# Mutating an antibody Fv against a plasmid stabilization protein

The target is a plasmid stabilization protein from Anaerolineae.

Target sequence: MGYYNIEVDKEVCKDIRRLPGSIRQRVWKAIRSLENNITPHNSKELDTEKAGIQLDADSKLYRIRIGVWRIIYFVEEDYQQVSVLGVRKRPPYQYDDLKKLFDRIQ

Starting Fv, numbered sequentially along each chain: VH: EVQLVESGGGLVQPGGSLRLSCAASGFYLFLRHISWVRQAPGKGLEWVSLIRYGKNEHYADSVKGRFIISRDNSKNTLYLQMNSLRAEDTAVYYCARMNPNNENSVWGQGTTVTVSS VL: DIQLTQSPSFLSASVGDRVTITCRASQGGMMGIAWYQQKPGKAPKLLIYGTSNKASGVPSRFSGSGSGTEFKLTISSLQPEDFATYYCQQYKYSGELTFGQGTRLEIK

The predicted pose of the binder on its target:
């Protein structure tokens, strides 16, 4: 039984469907696994302060590396919620990059 | 200082429209769950609508299809577009930042909407 | 869809009394709940978050408890400033939320 609710927005689902077949399967597997472990071994917390973004103390931005691709996801511990923001080749490091990811979530 | 300030309330006839605003200061709206909560005269609190980061919008059944929540990040302002207003929509409308597991809730002072012939 | 029912809807009590307000959810599996105090003409004030955690500045006489579908707010020794209306509020994992119908606490 999962501990975290996983949300993947329709636009992110479209992005995942465009990935190469074997990468797409690995991406979905990694996303499903976040329900039970929000920090798997291939995850890394992104430095939102360096990007000029303030988050609540219980909220963190992470990426999972799969080959050349990164799954960017937002964890809200108070809501027991994981929101998958996107899959891309490079993690966002700047305010405008992060804002674009947040703006796409519905 | 962290603050939410509602505006745009007023008197409107049934079937009319009204847009409420909620201006935030001291924090960025797009990183927070912000709700509209209303309270009819002499009645309890009723959740109306929520926007999460991005365009993740949720509505109470009583307002679905009539109310539209939105956010303008450049103005750090939340909106509630209320259409097809009914007498039962008469209430004080609050915008509020609420979080299940921390004490950082913030409420505005409220703005009054009266729907009457 | 989760409904919250508070009991009692009205409570008459004296200064110094111990009072308990119950909030019952129509189904389990929700996140922890919050308790708010509201006085006439004012916005609600957060008392308890995450079922049992007191917000800053909330007197020690307030406590929250519960699990599953039943939650309680307890005021151990009622003070004159505690006469108000109290609401429980819960969160779904989607971020959607709902309030109980309220409990008005009056002086006896």
């Amino acid at each position: 039984m999962g501990y975290y609710n996983i949300e993947v927005d329709k636009e992110v689902c479209k992005d995942i469907r465009r990935l190469p077949g074997s990468i797409r399967q690995r991406v979905w597997k990694a996303i499903r696994s976040l329900e039970n472990n929000i920090t798997p071994h291939n995850s890394k917390e992104l430095d939102t302060e360096k990007a000029g973004i303030q988050l609540d103390a219980d909220s963190k931005l992470y990426r999972i590396r799969i080959g050349v691709w990164r799954i960017i996801y937002f964890v809200e511990e108070d809501y027991q919620q994981v929101s998958v923001l996107g899959v891309r080749k490079r993690p966002p490091y700047q305010y405008d990059d992060l804002k674009k990811l947040f703006d796409r979530i519905q | 200082e962290v603050q939410l300030v509602e505006s745009g309330g007023g008197l409107v006839q049934p079937g009319g429209s009204l847009r409420l605003s909620c201006a935030a200061s001291g924090f960025y709206l797009f990183l927070r769950h912000i709700s509209w909560v209303r309270q009819a005269p002499g009645k309890g609190l009723e959740w109306v609508s929520l926007i999460r980061y991005g365009k993740n919008e949720h509505y109470a059944d009583s307002v679905k299809g009539r109310f539209i929540i939105s956010r303008d990040n450049s103005k750090n302002t939340l909106y509630l577009q209320m259409n097809s207003l009914r007498a039962e929509d008469t209430a004080v409308y609050y915008c509020a930042r609420m979080n299940p597991n921390n004490e950082n809730s913030v409420w505005g002072q409220g703005t009054t909407v009266t729907v009457s012939s | 869809d989760i409904q919250l029912t508070q009991s009692p809807s009205f409570l008459s009590a004296s200064v110094g009394d111990r009072v308990t307000i119950t909030c019952r959810a129509s189904q389990g599996g929700m996140m922890g709940i919050a308790w708010y105090q509201q006085k006439p003409g004012k916005a609600p004030k957060l008392l308890i978050y995450g079922t049992s955690n007191k917000a800053s500045g909330v007197p020690s006489r307030f406590s929250g408890s519960g699990s599953g579908t039943e939650f309680k707010l307890t005021i151990s020794s009622l003070q004159p400033e505690d006469f108000a209306t109290y609401y429980c509020q819960q969160y779904k994992y989607s971020g959607e939320l709902t309030f109980g119908q309220g409990t008005r606490l009056e002086i006896k």

All structures and mutation effects here are inferred from computed predictions, not measured.

## Step 1. Heavy-chain L31K/light-chain Y91D

L31 in CDR-H1 and Y91 in CDR-L3 have no assignable contacts, because the starting Fv, our first baseline, has no reliable pose. Once both mutations are in the sequence, affinity is predicted to be lower. The pose remains uncertain, so contacts cannot explain the cost of these new charges. Both are dropped.

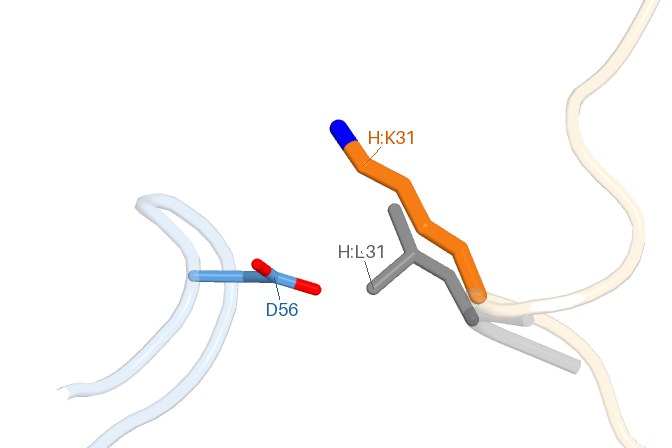
Heavy-chain L31K near target D56, with the old side chain gray, the new one orange and target residues blue. Dashes in these pictures mark polar contacts in a single prediction; only those that persist from model to model count as bonds in the text.

## Step 2. Heavy-chain G54L/light-chain G95Y

Two glycines without known partners, in CDR-H2 and CDR-L3, gain bulky side chains. In this model, the pair appears to leave the Fv no better or worse at binding. No dependable placement emerges, and the baseline stays.

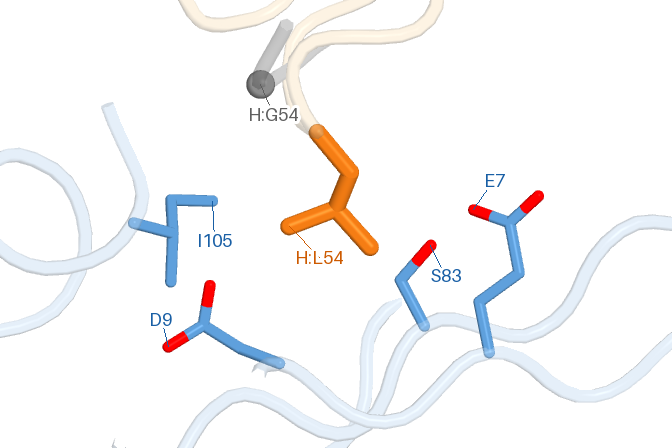
Heavy-chain G54L with target E7, D9, S83 and I105.

## Step 3. Light-chain Y91F

Y91, still unplaced, loses its hydroxyl. Introduced into this Fv, Y91F is predicted to be neutral for binding. F91 rests against target Y79, but this aromatic contact brings no evident advantage and is not retained.

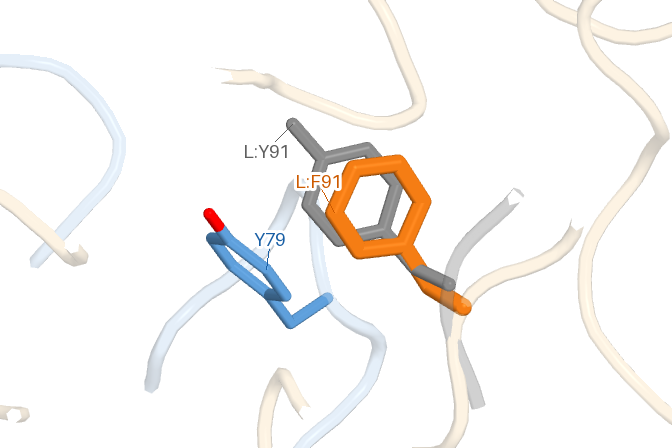
Light-chain Y91F beside target Y79.

## Step 4. Heavy-chain R52Q/light-chain Y91I

R52 in CDR-H2 gives up its charge and Y91 its ring; neither has established contacts. Benchmarked against the baseline, the variant ranks about equally for predicted binding. Its position on the target is also unresolved, so the starting design remains.

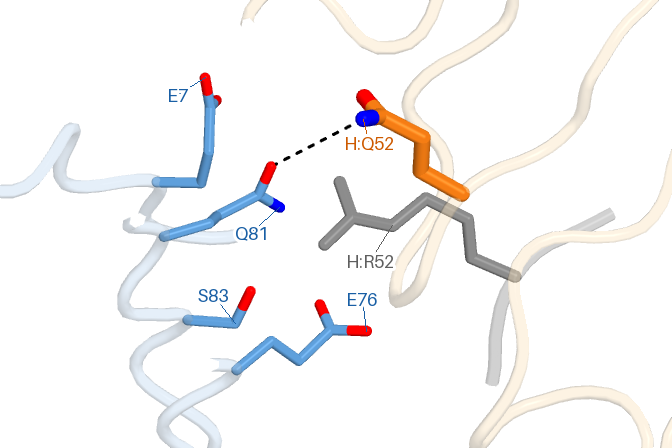
Heavy-chain R52Q with target E7, E76, Q81 and S83.

## Step 5. Heavy-chain G54L/N102D

G54L returns, paired with an acid in CDR-H3, both at sites without defined contacts. In the modelled complex, the variant binds more favorably and becomes the baseline.

A pose now emerges, with L54 against target E7, V8, D9, S83 and I105, and D102 close to the like charge of target D56. Leucine plausibly supplies nonpolar surface that glycine lacks, but G54L gave no gain alongside light-chain G95Y, so neither mutation earns sole credit.

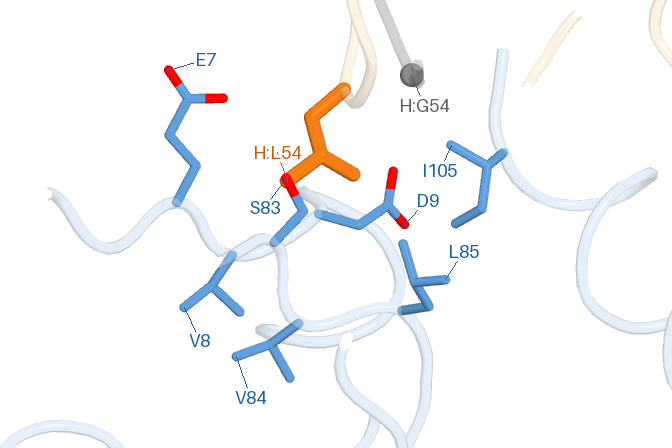
Heavy-chain G54L with target E7, V8, D9, S83, V84, L85 and I105.

## Step 6. Heavy-chain Y28F/light-chain G95L

Y28 in CDR-H1 lies against target I53 and Y95, hydrogen-bonding to the latter, while light-chain G95 grazes target Y79. Scoring places the pair below the baseline for predicted binding, and it is discarded. The pose becomes unreliable; either the missing hydroxyl or the added bulk could be responsible.

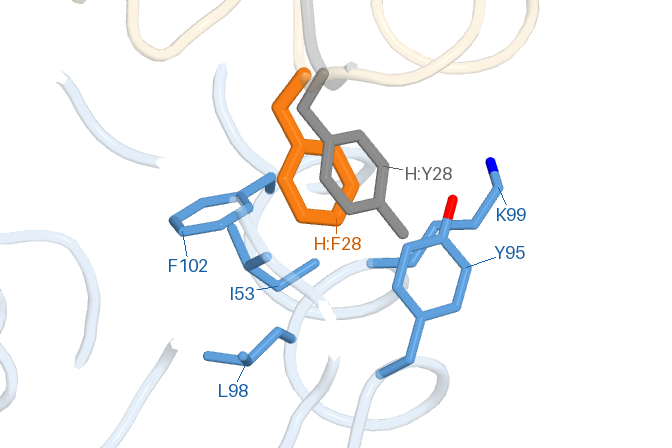
Heavy-chain Y28F with target I53, Y95, L98, K99 and F102.

## Step 7. Light-chain G95L

This step changes only the glycine that brushes target Y79. With G95L in the sequence, affinity is expected to be lower, so glycine stays. The pose again loses definition, perhaps because this loop needs a small or flexible residue. G95L could thus account for the previous result, leaving the effect of Y28F unknown.

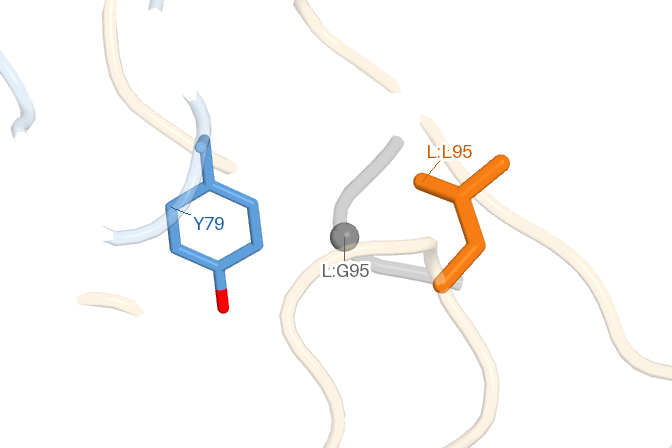
Light-chain G95L beside target Y79.

## Step 8. Heavy-chain L31D/D102M

L31 nestles against target L55, F74 and F102, and heavy-chain D102 sits near target D56. In this model, the pair appears to leave the Fv far worse at binding and is rejected. No trustworthy pose survives. Burying a carboxylate in that hydrophobic patch is probably costly, consistent with the decline when lysine was tried here, though neither charge was tested alone.

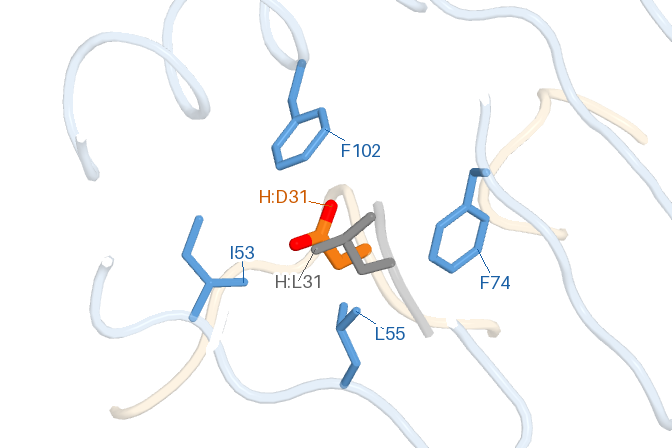
Heavy-chain L31D, overlaid on the earlier pose, with target I53, L55, F74 and F102.

## Step 9. Heavy-chain K55R/light-chain Y93W

K55 in CDR-H2 just reaches target Q106, and Y93 in CDR-L3 leans on target D78. Introduced together, the mutations are a predicted setback for binding and are not kept. Both larger side chains may fit poorly, but the uncertain pose cannot show which matters.

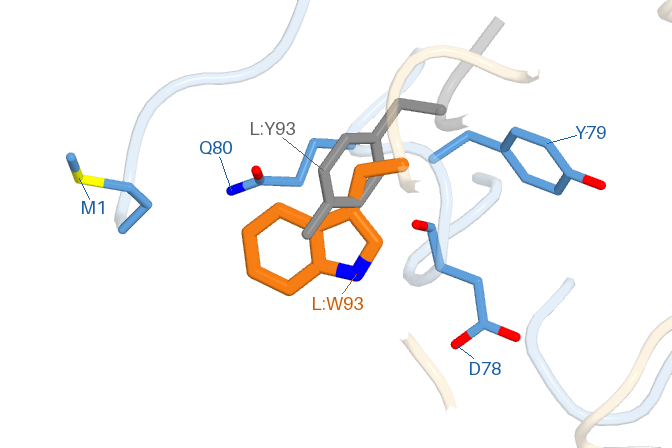
Light-chain Y93W with target M1, D78, Y79 and Q80.

## Step 10. Heavy-chain K55L/N101I

K55 has only its faint contact with target Q106, whereas N101 in CDR-H3 touches and hydrogen-bonds to target D78. Against the baseline, the variant ranks lower for predicted binding and is set aside. Its placement is doubtful. Isoleucine cannot replace the amide's hydrogen bond, a plausible cost, although K55L may contribute.

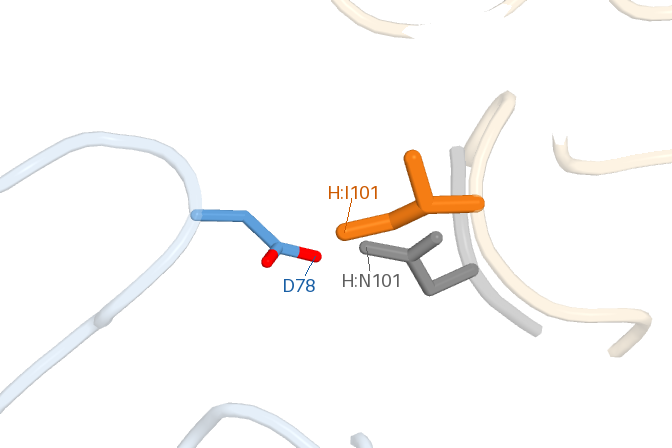
Heavy-chain N101I, overlaid on the earlier pose, beside target D78.

## Step 11. Heavy-chain R52N

R52 forms a salt bridge with target E76 and lies along target Y79. In the modelled complex, R52N binds less favorably, so arginine stays. The pose is no longer dependable, probably because asparagine lacks the reach and charge for E76. R52Q was tolerated in step 4, but that baseline had no established bridge to lose.

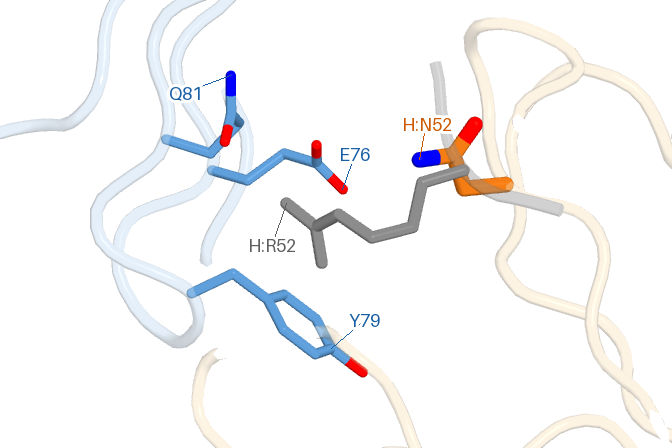
Heavy-chain R52N with target E76, Y79 and Q81.

## Step 12. Heavy-chain Y53P/N56S

In CDR-H2, Y53 contacts target F74 and E76, and N56 hydrogen-bonds to target E7. Scoring puts the pair above the baseline for predicted binding, and both are carried forward.

P53 keeps the F74 contact and S56 the bond to E7. Heavy-chain F30 moves from target L85 to I53 and Y95, while heavy-chain Y28 loses its I53 contact and its bond to Y95. Smaller residues may let the loops settle better, but their contributions cannot be separated.

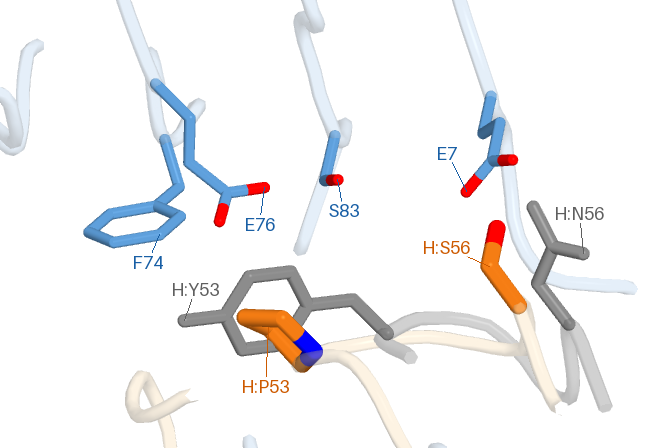
Heavy-chain Y53P/N56S with target E7, F74, E76 and S83.

## Step 13. Heavy-chain P53R/light-chain Y93F

P53 rests on target F74, and light-chain Y93 now only skims target D78, Y79 and Q80. Once both mutations are present, affinity is predicted to be much lower, and the baseline holds. The pose becomes indeterminate. A long, charged arginine may suit F74 poorly, though the lost tyrosine hydroxyl could also matter.

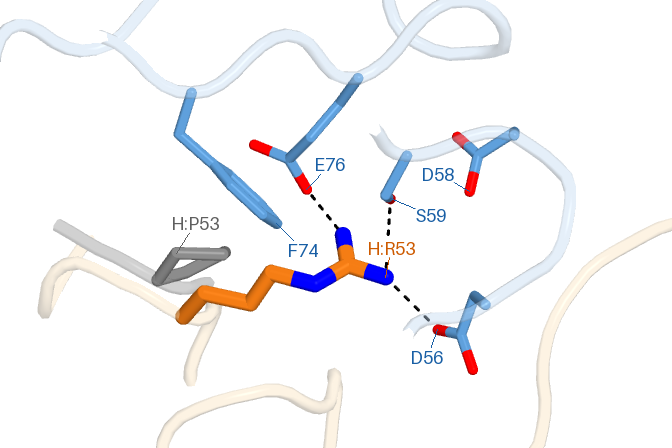
Heavy-chain P53R with target D56, D58, S59, F74 and E76.

## Step 14. Heavy-chain H33S

H33 in CDR-H1 hydrogen-bonds to target E76 and contacts both it and Y79. In this model, H33S appears to leave the Fv better at binding, and it joins the baseline.

S33 hydrogen-bonds to target D56, including a backbone bond, and heavy-chain R32 gains a bond to the target Q54 backbone. Heavy-chain N99 loses touch with target D56, and light-chain M31 with target Y79. The smaller residue probably lets CDR-H1 engage the target's Q54–D56 loop more closely.

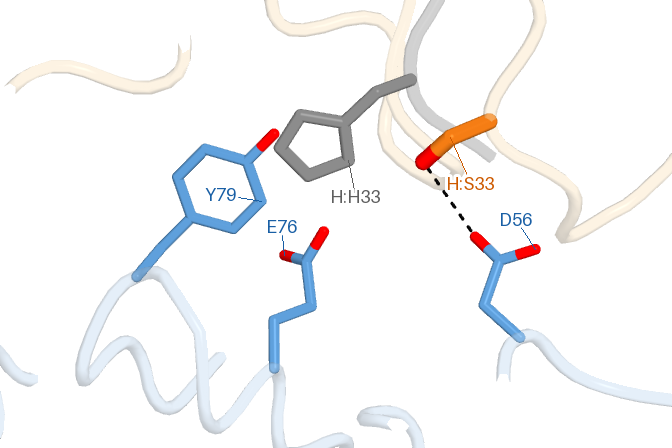
Heavy-chain H33S with target D56, E76 and Y79.

## Step 15. Heavy-chain R52K/light-chain S94L

R52 still pairs with target E76 and contacts Y79, which S94 in CDR-L3 touches lightly. Introduced into this Fv, the pair is a large predicted setback for binding and is dropped. K52 and L94 preserve those contacts, although heavy-chain R32 comes away from target Q54 and light-chain M31 from target D78. These modest changes do not explain so large a decline.

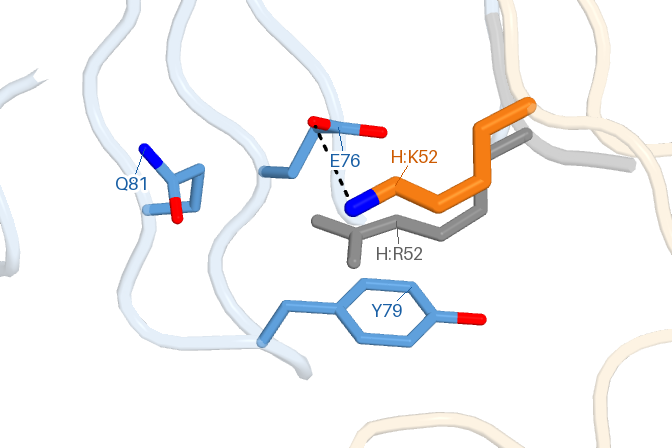
Heavy-chain R52K with target E76, Y79 and Q81.

## Step 16. Light-chain Y93N

Y93 has no consistent target contact in this baseline. Benchmarked against it, Y93N ranks far lower for predicted binding, so tyrosine stays.

N93 bonds to the target Y3 backbone and touches N5, but the pose shifts. Heavy-chain R32 leaves target Q54 for S59 and E76, and heavy-chain Y28 replaces F30 on target I53. The new contacts apparently belong to a poorer overall arrangement.

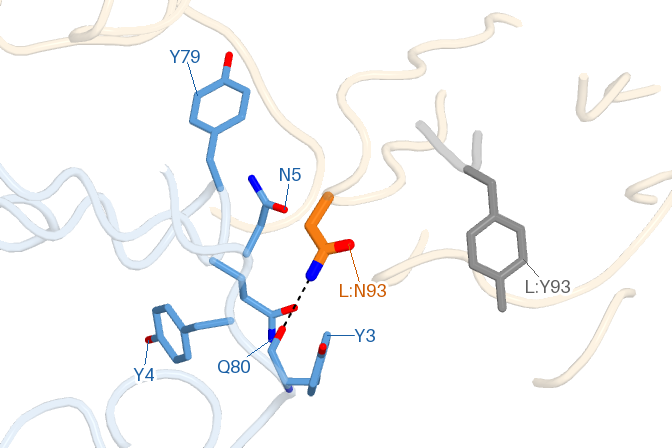
Light-chain Y93N with target Y3, Y4, N5, Y79 and Q80.

## Step 17. Heavy-chain N99K

N99 in CDR-H3 hydrogen-bonds to target D78. In the modelled complex, N99K binds more favorably and is adopted.

K99 lies against target D56 and forms salt bridges with D56 and D58. Heavy-chain L54 also reaches target L85, and heavy-chain D102 bonds to the target A57 backbone. A long, positive side chain likely complements this acidic loop better than a short amide.

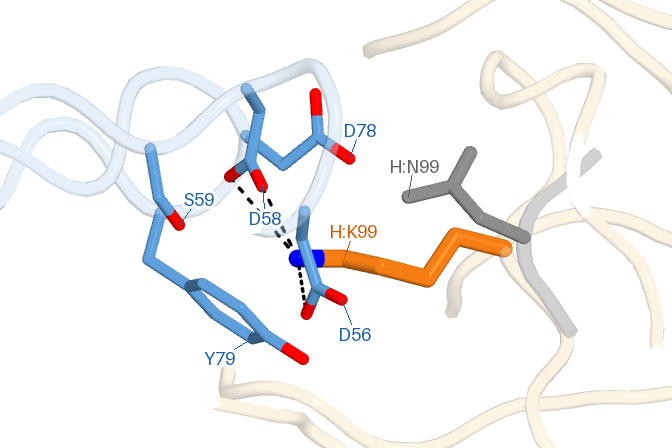
Heavy-chain N99K with target D56, D58, S59, D78 and Y79.

## Step 18. Heavy-chain D102S

D102 touches target A57 and bonds to its backbone, while sitting near the like-charged D56. Scoring places D102S far below the baseline for predicted binding, so aspartate stays.

S102 merely grazes target D78 and the pose shifts. Heavy-chain L31 and L54 gain target F74 and S83, respectively, but heavy-chain R32 loses its packing on target Q54 and L55, and S33 its backbone bond to D56. Aspartate's anchoring role seems to outweigh any repulsion, which also fits the decline with L31D/D102M.

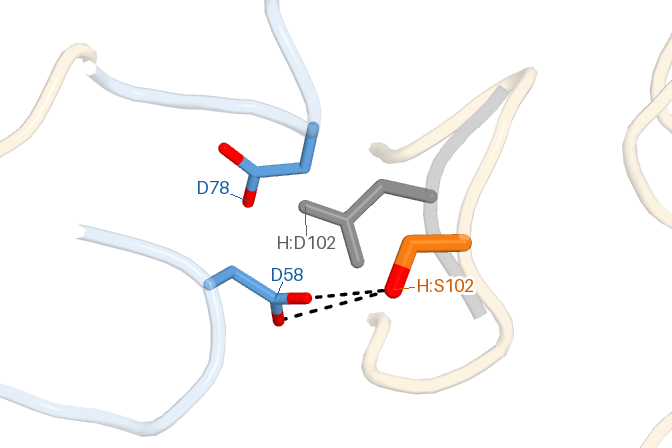
Heavy-chain D102S with target D58 and D78.

## The final design

The best design comes from step 17 and carries heavy-chain H33S/Y53P/G54L/N56S/N99K/N102D, with the light chain unchanged. Its predicted binding is far better than that of the starting Fv, though the interface is modelled with only moderate confidence.

Final sequence: VH: EVQLVESGGGLVQPGGSLRLSCAASGFYLFLRSISWVRQAPGKGLEWVSLIRPLKSEHYADSVKGRFIISRDNSKNTLYLQMNSLRAEDTAVYYCARMKPNDENSVWGQGTTVTVSS VL: DIQLTQSPSFLSASVGDRVTITCRASQGGMMGIAWYQQKPGKAPKLLIYGTSNKASGVPSRFSGSGSGTEFKLTISSLQPEDFATYYCQQYKYSGELTFGQGTRLEIK

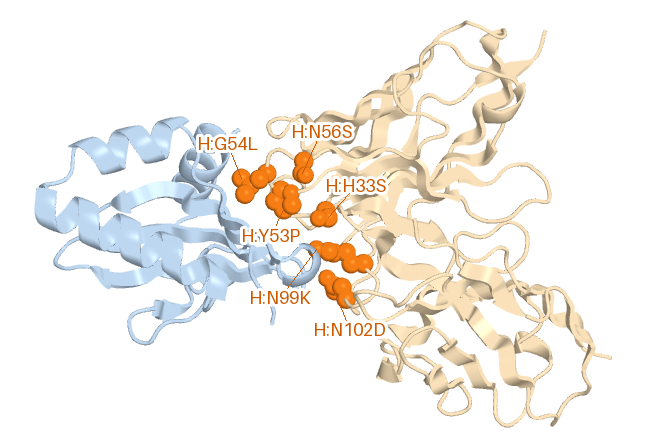
The final complex, with the target pale blue, the Fv pale orange and mutated side chains as orange spheres.

## What the predictions favor

On the target's hydrophobic surface, the predictions favor nonpolar heavy-chain residues: Y28 and F30 at target Y95, L31 at I53, L55 and F102, P53 at F74, and L54 at L85, F102 and I105.

The target's Q54–D58 loop favors positive charge and backbone hydrogen bonds, supplied by heavy-chain R32, a small S33, K99 and D102. Target E76 pairs with heavy-chain R52, while light-chain M31 and Y91 cover target D78, with Y91 also on Y79.

The predictions argue against losing heavy-chain R52 or D102, placing leucine at light-chain 95, or replacing light-chain Y93, despite its sparse contacts. Charges at heavy-chain 31 and 53 also look unfavorable, though that evidence comes only from paired mutations.